# Fitting a nanobody to DNA polymerase III subunit epsilon

The surface this nanobody covered was mostly helical, with a hydrophobic middle of methionine, leucine and alanine, acidic residues at the edges, and phenylalanines on neighbouring loops. It belonged to DNA polymerase III subunit epsilon from Gammaproteobacteria.

Target sequence: MPFSQDDLRALVERTMPFGKYQGRVLADLPEPYLLWFADKGFPKGELGRLMALMLMLKMDGTDGLLKPLRQ

Starting nanobody: QVQLVESGGGLVQAGGSLRLSCAASGFPSRILTYNWFRRAPGKEREFVAAIIVDNGYPFYTDSVQGRFTISRDHAKNTVSLQMNSLRPEDTAVYYCAARELHGGRSYKYWGQGTRVTVSA

Computed backbone of the complex, before any changes:
Amino acid sequence: MPFSQDDLRALVERTMPFGKYQGRVLADLPEPYLLWFADKGFPKGELGRLMALMLMLKMDGTDGLLKPLRQ
Amino acid sequence: QVQLVESGGGLVQAGGSLRLSCAASGFPSRILTYNWFRRAPGKEREFVAAIIVDNGYPFYTDSVQGRFTISRDHAKNTVSLQMNSLRPEDTAVYYCAARELHGGRSYKYWGQGTRVTVSA
């Protein structure tokens, strides 16, 4: 697998804790929103790491890796 | 002119180590990620590792997790891949690639590759 299963599972389980998309699953955050954070700075810690991963998956066209993990 | 130049490949016995380097220059805009990919004989190119420029977080394919470390020297604008505990299945041509923050969905910039051969 190109990425850790724990990281991929977190993307479909964890939610955005603040801002315009508070409560939305990280995997469902819009690419423009993620790009804004990439330009201005991702949040510190695990949240920022997972947001950067989600952006990378969307831009690579590999976010389909998340399909089997979604509920 | 954008350039990515890999170096550090070679022949090494199983269990050994190599350090690959990628010198990056000429990018007109901010880079989102630097990546390493590899292509084994007779196989398609596969992702190995990535580093997010903004926060420095690394990501790895499962088969190299714990053995390979991607790192970036901001001052020299180089990306490195430290490869430890090498196995014959790591034999491949390794490619450095980069993606600009606002450059769209594809990796537009690739190095020529550096060959790594791991003997049994």
């Amino acid at each position: 697998m190109p990425f850790s299963q724990d990281d991929l599972r977190a993307l479909v389980e964890r939610t955005m804790p603040f801002g315009k998309y508070q409560g939305r699953v990280l995997a469902d955050l819009p690419e423009p929103y993620l790009l804004w954070f990439a330009d201005k700075g991702f949040p510190k810690g695990e949240l920022g790491r997972l947001m950067a991963l989600m952006l990378m998956l969307k831009m690579d066209g590999t976010d389909g890796l998340l399909k089997p993990l979604r509920q | 002119q954008v350039q990515l130049v890999e170096s550090g490949g070679g022949l090494v016995q199983a269990g050994g180590s190599l350090r690959l380097s990628c010198a990056a220059s000429g990018f007109p805009s901010r880079i989102l990620t630097y990546n390493w990919f590899r292509r084994a004989p007779g196989k398609e190119r596969e992702f190995v590792a990535a580093i997010i420029v903004d926060n420095g977080y690394p990501f790895y394919t499962d088969s190299v997790q714990g053995r390979f470390t991607i790192s970036r020297d901001h001052a020299k604008n180089t990306v490195s891949l430290q490869m430890n505990s090498l196995r014959p299945e790591d034999t491949a041509v390794y490619y450095c690639a980069a993606r600009e923050l606002h450059g769209g969905r594809s990796y537009k910039y690739w190095g020529q590759g550096t060959r790594v051969t791991v003997s049994a």

All structures and changes in binding came from a prediction model, and none was measured at the bench. At each step, a script mutated the best design so far, and the variant was compared with that design. Mutations were always in the nanobody, and numbering runs sequentially along each chain, not by an antibody scheme.

## The three binding loops and their partners

Step 1 changed Leu32 to Val in CDR1 and Asn55 to Asp in CDR2, and came out far behind in the prediction. Leu32 had rested against the target's Leu55 and Met59, while Asn55 only grazed the surface. The model could not place the variant reliably. Valine may have been too short or the new charge unwelcome.

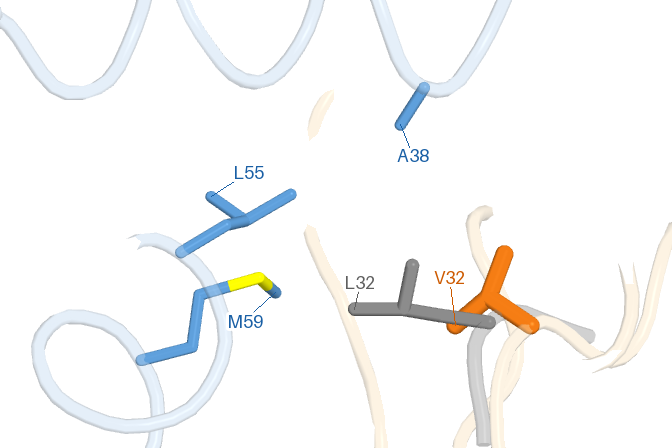
Leu32 to Val, overlaid on the earlier pose, with the old side chain in gray, the new one in orange, and target Ala38, Leu55 and Met59 in blue. The close-ups each come from a single predicted structure, whose polar contacts are dashed; the text follows the consensus of the predictions, so the two can differ.

Step 2 paired Arg30 to Lys in CDR1 with Arg99 to Tyr in CDR3, and underperformed in silico. Arg30 had formed a salt bridge with target Asp39, and Arg99 with target Asp60. No dependable pose emerged, but a neutral tyrosine could not have kept the latter pairing.

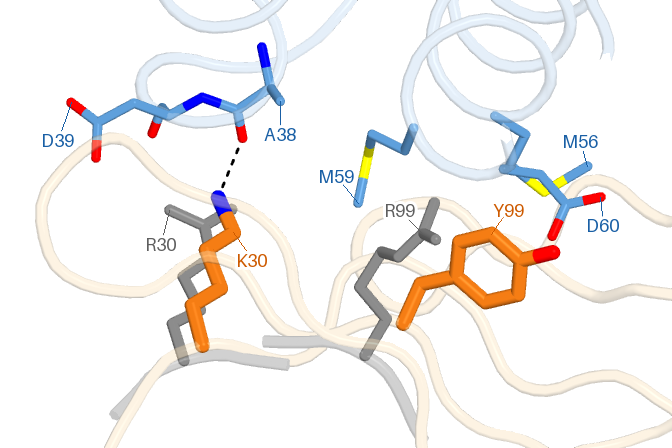
Arg99 to Tyr and Arg30 to Lys, with target Ala38, Asp39, Met56, Met59 and Asp60.

With Arg105 to Tyr and Tyr107 to Phe in CDR3, step 3 made the modelled interaction much weaker. Arg105 had reached the target's Glu31 and the backbone of its Lys58, and Tyr107 had hydrogen-bonded to its Asp60. The new pose was uncertain, though removing a charge and a hydroxyl plausibly left those acids without partners.

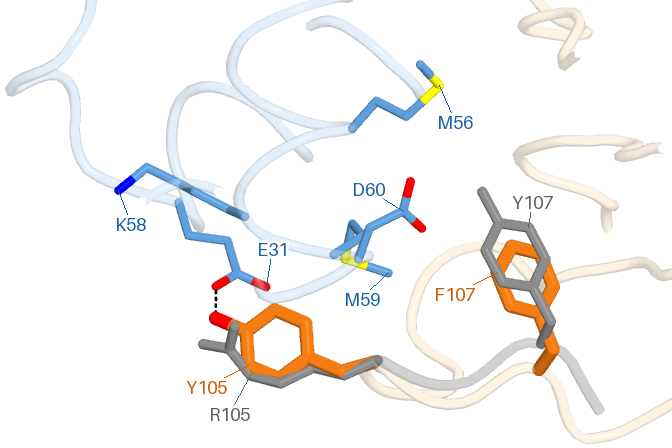
Arg105 to Tyr and Tyr107 to Phe, with target Glu31, Lys58, Met59 and Asp60.

Step 4, Arg99 to Trp and Arg105 to Trp, was less likely to bind, by the model. Bulky neutral rings replaced the arginines that had paired with target Asp60 and Glu31. With no trustworthy placement, lost charge could not be told apart from crowding.

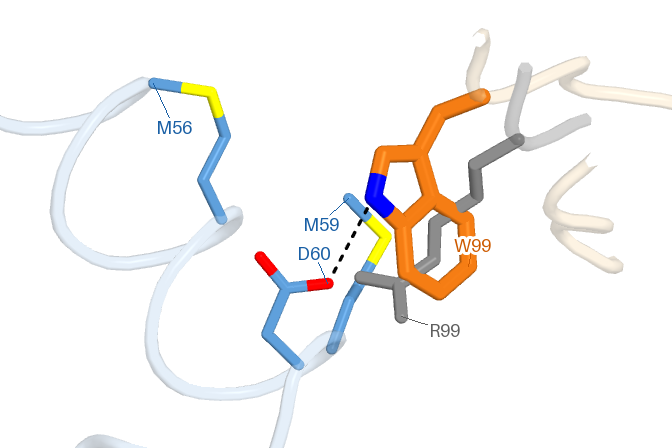
Arg99 to Trp, with target Met56, Met59 and Asp60.

Step 5 tried Asn55 to Gly and Arg105 to Ser, and came out about level in the prediction. Gly55 made no lasting contact. Ser105 gave up the bonds to target Glu31 and Lys58 and merely brushed Met59, while the nanobody's Ile52 gained packing against target Met56. The Glu31 salt bridge therefore looked dispensable. The starting design remained the best so far.

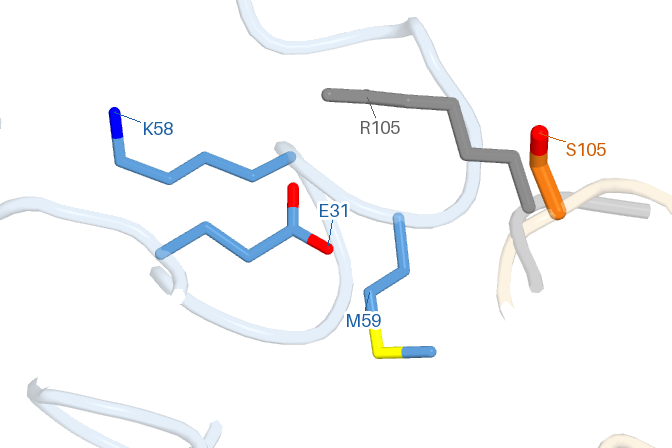
Arg105 to Ser, with target Glu31, Lys58 and Met59.

## CDR2 and the helix around target Arg49

Step 6 combined Tyr57 to Asp in CDR2 with Arg105 to Lys, and underperformed badly in silico. Tyr57 had lain against target Arg49, and the variant found no convincing pose. Since position 105 had tolerated serine, the lost aromatic ring was the likelier cause, even though an acid might seem a natural partner for arginine.

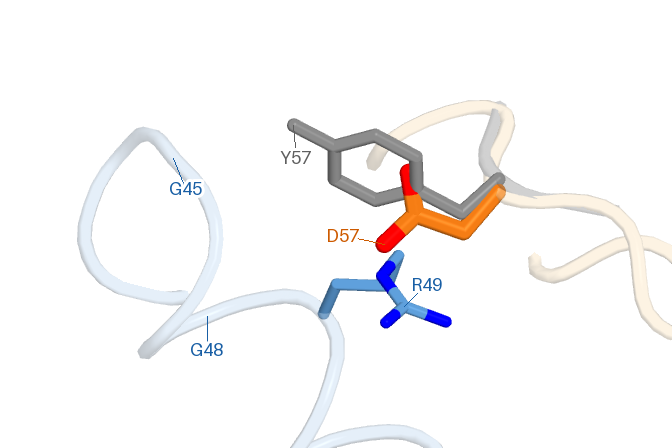
Tyr57 to Asp, overlaid on the earlier pose, with target Gly45, Gly48 and Arg49.

Step 7 changed Ile52 to Val in CDR2 and Gly104 to Ser in CDR3, and came out ahead in the prediction. Ile52 had packed against target Ala52, whereas valine only skimmed Ala52 and Met56. Ser104 lost glycine's faint touch on target Met59, and some packing and backbone hydrogen bonds disappeared elsewhere. The contacts did not explain the gain. Both mutations were carried forward.

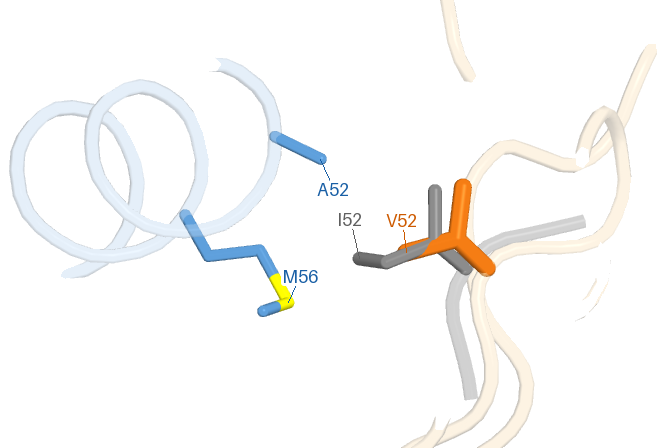
Ile52 to Val, with target Ala52 and Met56.

In step 8, Arg30 to Asp, Tyr57 to Leu, Phe59 to Trp and Arg99 to Lys together made the modelled interaction far weaker. Asp30 put a negative charge where arginine had paired with target Asp39. Trp59 enlarged a CDR2 ring already nestled among the target's Phe3, Arg49, Leu53 and Met56. Repulsion and crowding were both plausible, but the pose was unresolved and no mutation could be singled out.

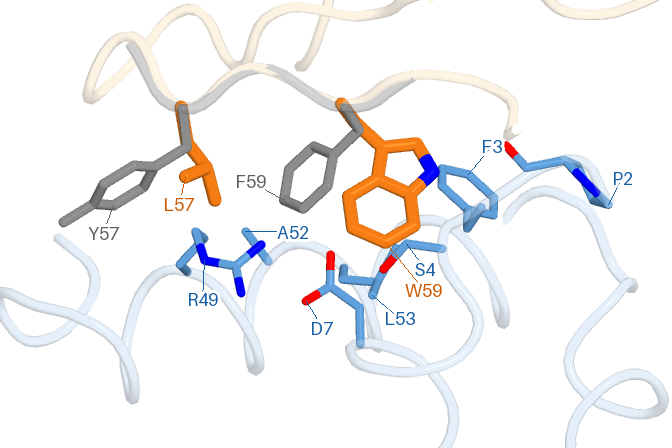
Phe59 to Trp and Tyr57 to Leu, overlaid on the earlier pose, with target Phe3, Arg49, Ala52 and Leu53.

## CDR1 and CDR3 between target Asp39 and Asp60

Step 9, Arg30 to Tyr with Arg99 to Ala, fell far behind in the prediction. Neither replacement could keep the salt bridges to target Asp39 and Asp60, and alanine offered little to cover target Met59. Those losses may be why the model settled on no clear arrangement.

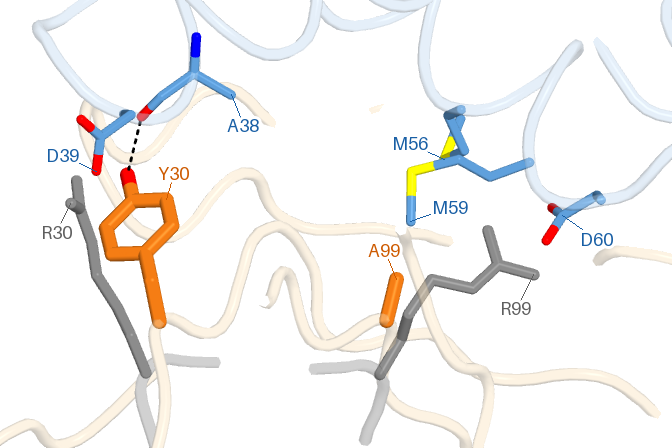
Arg30 to Tyr and Arg99 to Ala, with target Ala38, Asp39, Met59 and Asp60.

Step 10 changed only Arg30 to Lys, and the design was more likely to bind, by the model. Lysine kept the salt bridge and backbone hydrogen bond to target Asp39, though not the bond to Ala38. In CDR2, Val52 settled against target Ala52 and Asp54 engaged target Phe42, while the nanobody's Tyr57 and Arg105 lost some contact. The smaller charged group may have let the loops seat differently. Lys30 was kept, and its result pointed to Tyr99 as the probable trouble in step 2.

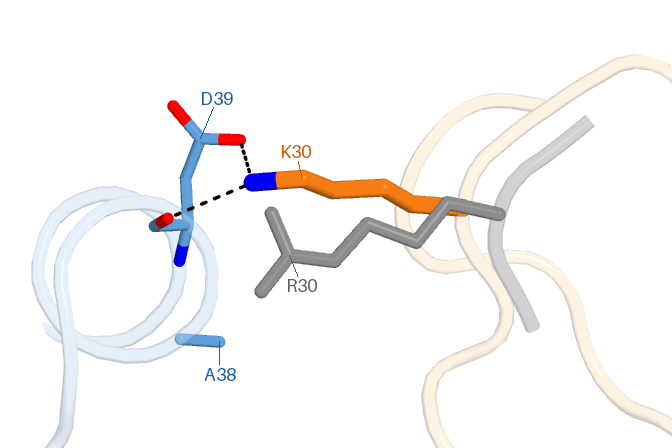
Arg30 to Lys, with target Ala38 and Asp39.

Step 11 tested Leu32 to Ile, which underperformed in silico and was set aside. The side chain still met target Met59 but traded Leu55 for Ala38. The nanobody's Leu101 lost its own contact with that alanine, while its Ala50 gained target Met56. Branching closer to the backbone seemed to redistribute the packing, unhelpfully in this setting.

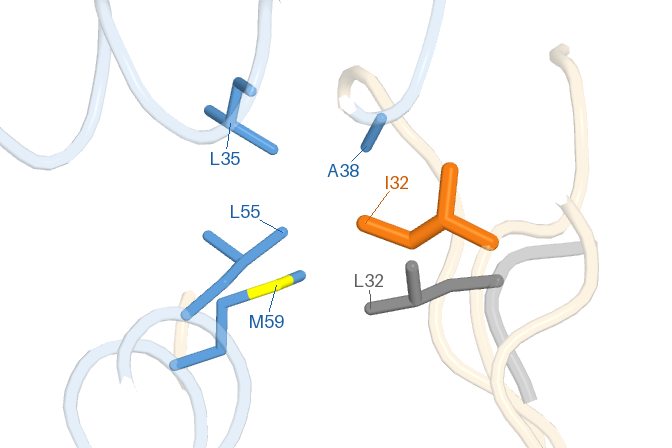
Leu32 to Ile, with target Leu35, Ala38, Leu55 and Met59.

Step 12 repeated Leu32 to Ile alongside Arg99 to His, and the modelled interaction got stronger. Ile32 sat as in step 11. His99 stayed against target Met59 and replaced the salt bridge to Asp60 with a hydrogen bond. Elsewhere in CDR3, Lys108 took over that salt bridge, Ser106 met target Met59, and Arg105 let go of target Glu31 and Lys58.

Histidine was the only difference from step 11, so it earned the credit, at least beside Ile32. Its compact polar ring may have made room for its neighbours. Both mutations joined the best design so far.

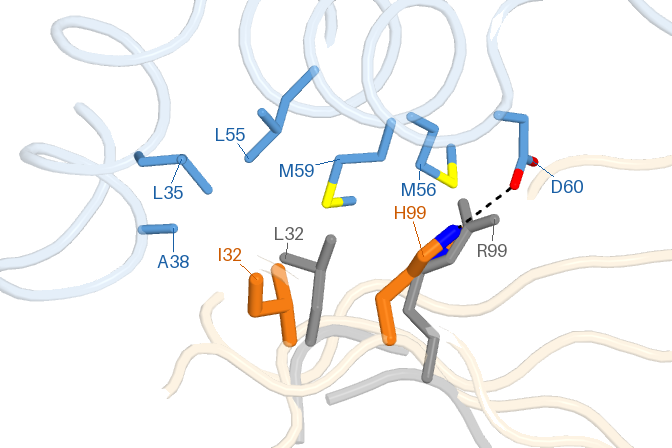
Leu32 to Ile and Arg99 to His, with target Ala38, Leu55, Met59 and Asp60.

Step 13 brought Asn35 to Leu in CDR1 and Arg105 to Thr, and came out behind in the prediction. Position 35 shifted a glancing contact from target Met56 to Asp60, and position 105 lost its light touch on target Leu35. Such marginal contacts offered little explanation.

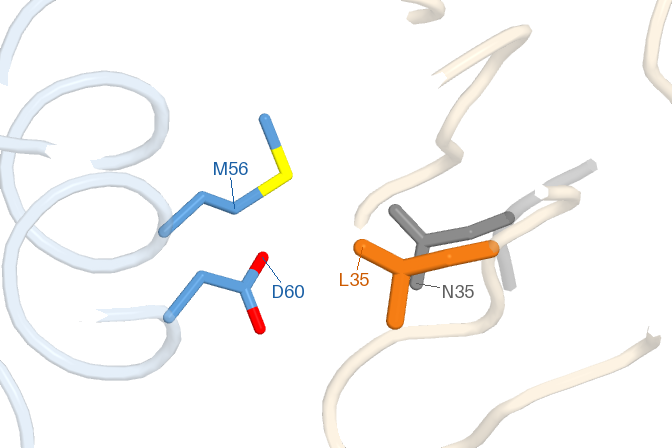
Asn35 to Leu, with target Met56 and Asp60.

After Leu101 to Trp in CDR3, the step 14 design was much less likely to bind, by the model. Both side chains lay against target Leu35 and Asp39. However, framework Asp62 lost its backbone hydrogen bond and packing with target Met1, while the nanobody's Tyr57 gained a bond to target Gly45. The larger ring may have tilted the nanobody enough to loosen its framework contact.

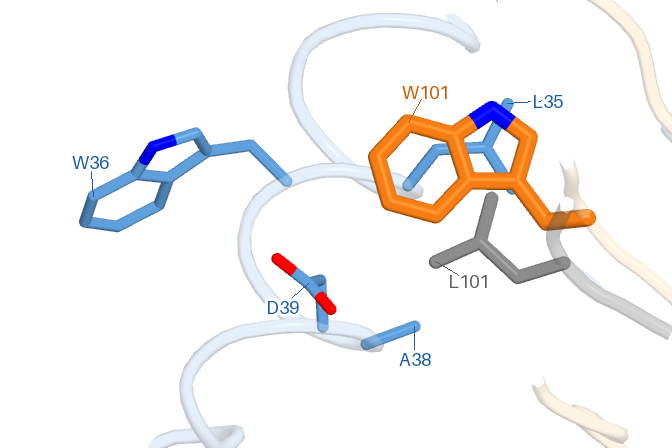
Leu101 to Trp, with target Leu35, Trp36, Ala38 and Asp39.

## The hydrophobic middle and its rim

Step 15 introduced Ile32 to Pro, Thr33 to Ser, Asp54 to Ser and Phe59 to Asn, and heavily underperformed in silico. The model could not dock it with confidence. Ile32 had covered target Ala38 and Met59, Thr33 target Met56, Asp54 target Gly41 and Phe42, and Phe59 the patch around target Phe3 and Leu53. Removing so much packing probably hurt, and proline may also have distorted CDR1.

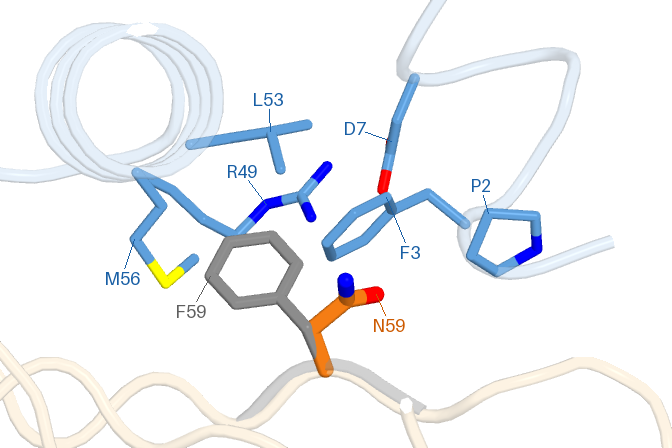
Phe59 to Asn, overlaid on the earlier pose, with target Phe3, Arg49, Leu53 and Met56.

Step 16 isolated Asp54 to Ser, and the modelled interaction weakened. Aspartate had leaned on target Gly41 and Phe42 and hydrogen-bonded to the latter's backbone. Serine only grazed target Ala38 and Phe42, apparently too short to hold that loop. The drop was smaller than in step 15, suggesting that the other mutations there had added to the damage.

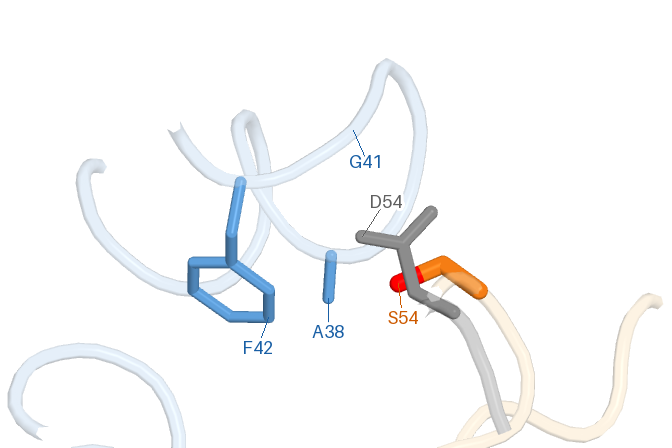
Asp54 to Ser, with target Ala38, Gly41 and Phe42.

Step 17, His102 to Arg and Lys108 to Arg in CDR3, came out behind in the prediction. Position 102 had no persistent contact before or after, and Arg108 preserved the salt bridge to target Asp60, so the contacts left the result unexplained. The step 12 design remained the best so far.

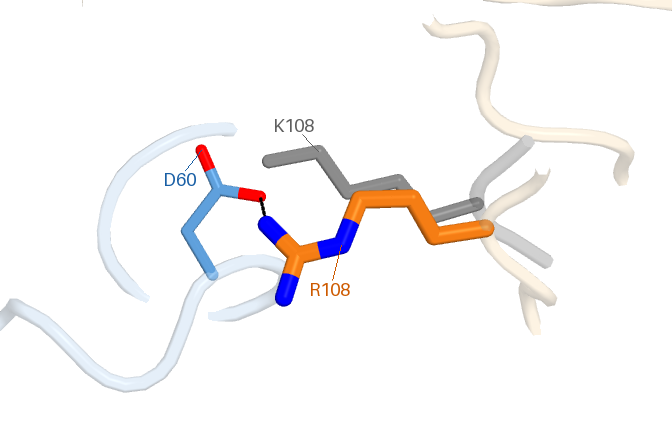
Lys108 to Arg, with target Asp60.

Step 18 combined Pro28 to Thr, Tyr57 to Trp, Pro58 to Thr and Arg105 to Ser, and outperformed that design in silico. Where tyrosine had rested on target Arg49, tryptophan spread across Phe42, Gly48, Arg49 and Ala52. The nanobody's Asp54 meanwhile lost its hold on target Gly41 and Phe42. Positions 28 in CDR1 and 58 in CDR2 made no steady contact either way, and position 105 still just brushed target Leu35. The broader ring was an appealing explanation, but it was never tested alone, and replacing the prolines could also have altered the loops. All four mutations were kept.

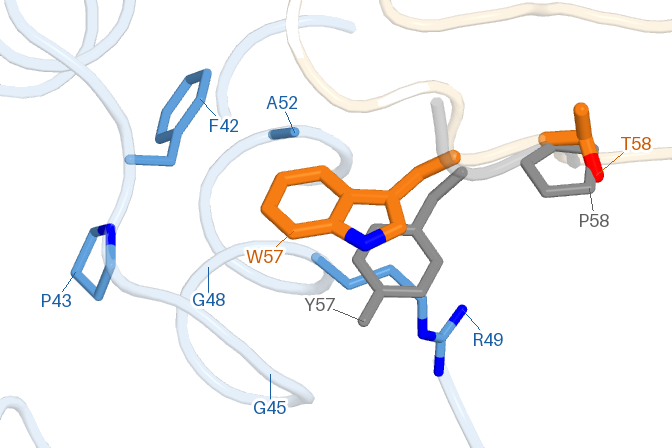
Tyr57 to Trp and Pro58 to Thr, with target Phe42, Gly48, Arg49 and Ala52.

## The interface as a whole

The step 18 design was the best overall, far ahead of the start in the prediction and with a confidently modelled interface. Its new residues were Thr28, Lys30, Ile32, Val52, Trp57, Thr58, His99, Ser104 and Ser105.

Final nanobody: QVQLVESGGGLVQAGGSLRLSCAASGFTSKIITYNWFRRAPGKEREFVAAIVVDNGWTFYTDSVQGRFTISRDHAKNTVSLQMNSLRPEDTAVYYCAAHELHGSSSYKYWGQGTRVTVSA

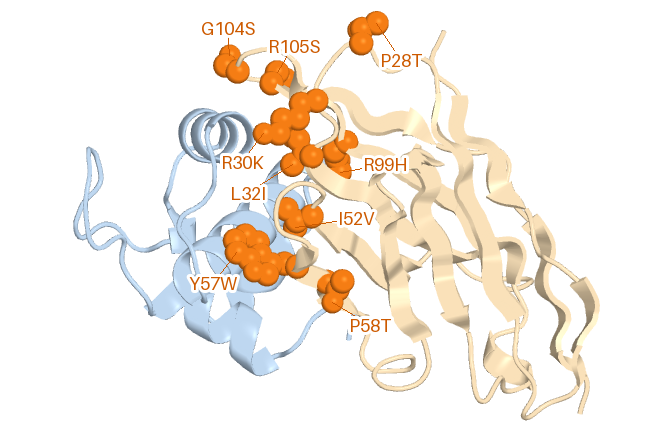
The final complex, with the target in pale blue, the nanobody in pale orange, and side chains that differ from the start as orange spheres.

The predictions favored a binder that covered the target's hydrophobic middle with aromatic and mid-sized aliphatic side chains. The nanobody's Trp57 and Phe59 both lay against target Arg49, its Val52 met Ala52, its Thr33 and Ala50 met Met56, and its Ile32 spanned Ala38 and Met59. Framework Phe47, Thr61 and Asp62 held the target's N-terminus, though they were never varied.

At the acidic edges, the predictions favored lysine at binder position 30 near target Asp39, and His99 with Lys108 facing target Asp60. Isoleucine at 32 came out ahead only together with that histidine. Binder position 54 did better as aspartate than as serine, while position 105 did not need its arginine.

By the same predictions, the clearest thing to avoid was tryptophan in place of the binder's Leu101. Combined mutations also argued, less directly, against acids at binder positions 30 and 57, large aromatics at 99, and replacing Phe59 with either a bulkier ring or a small polar side chain.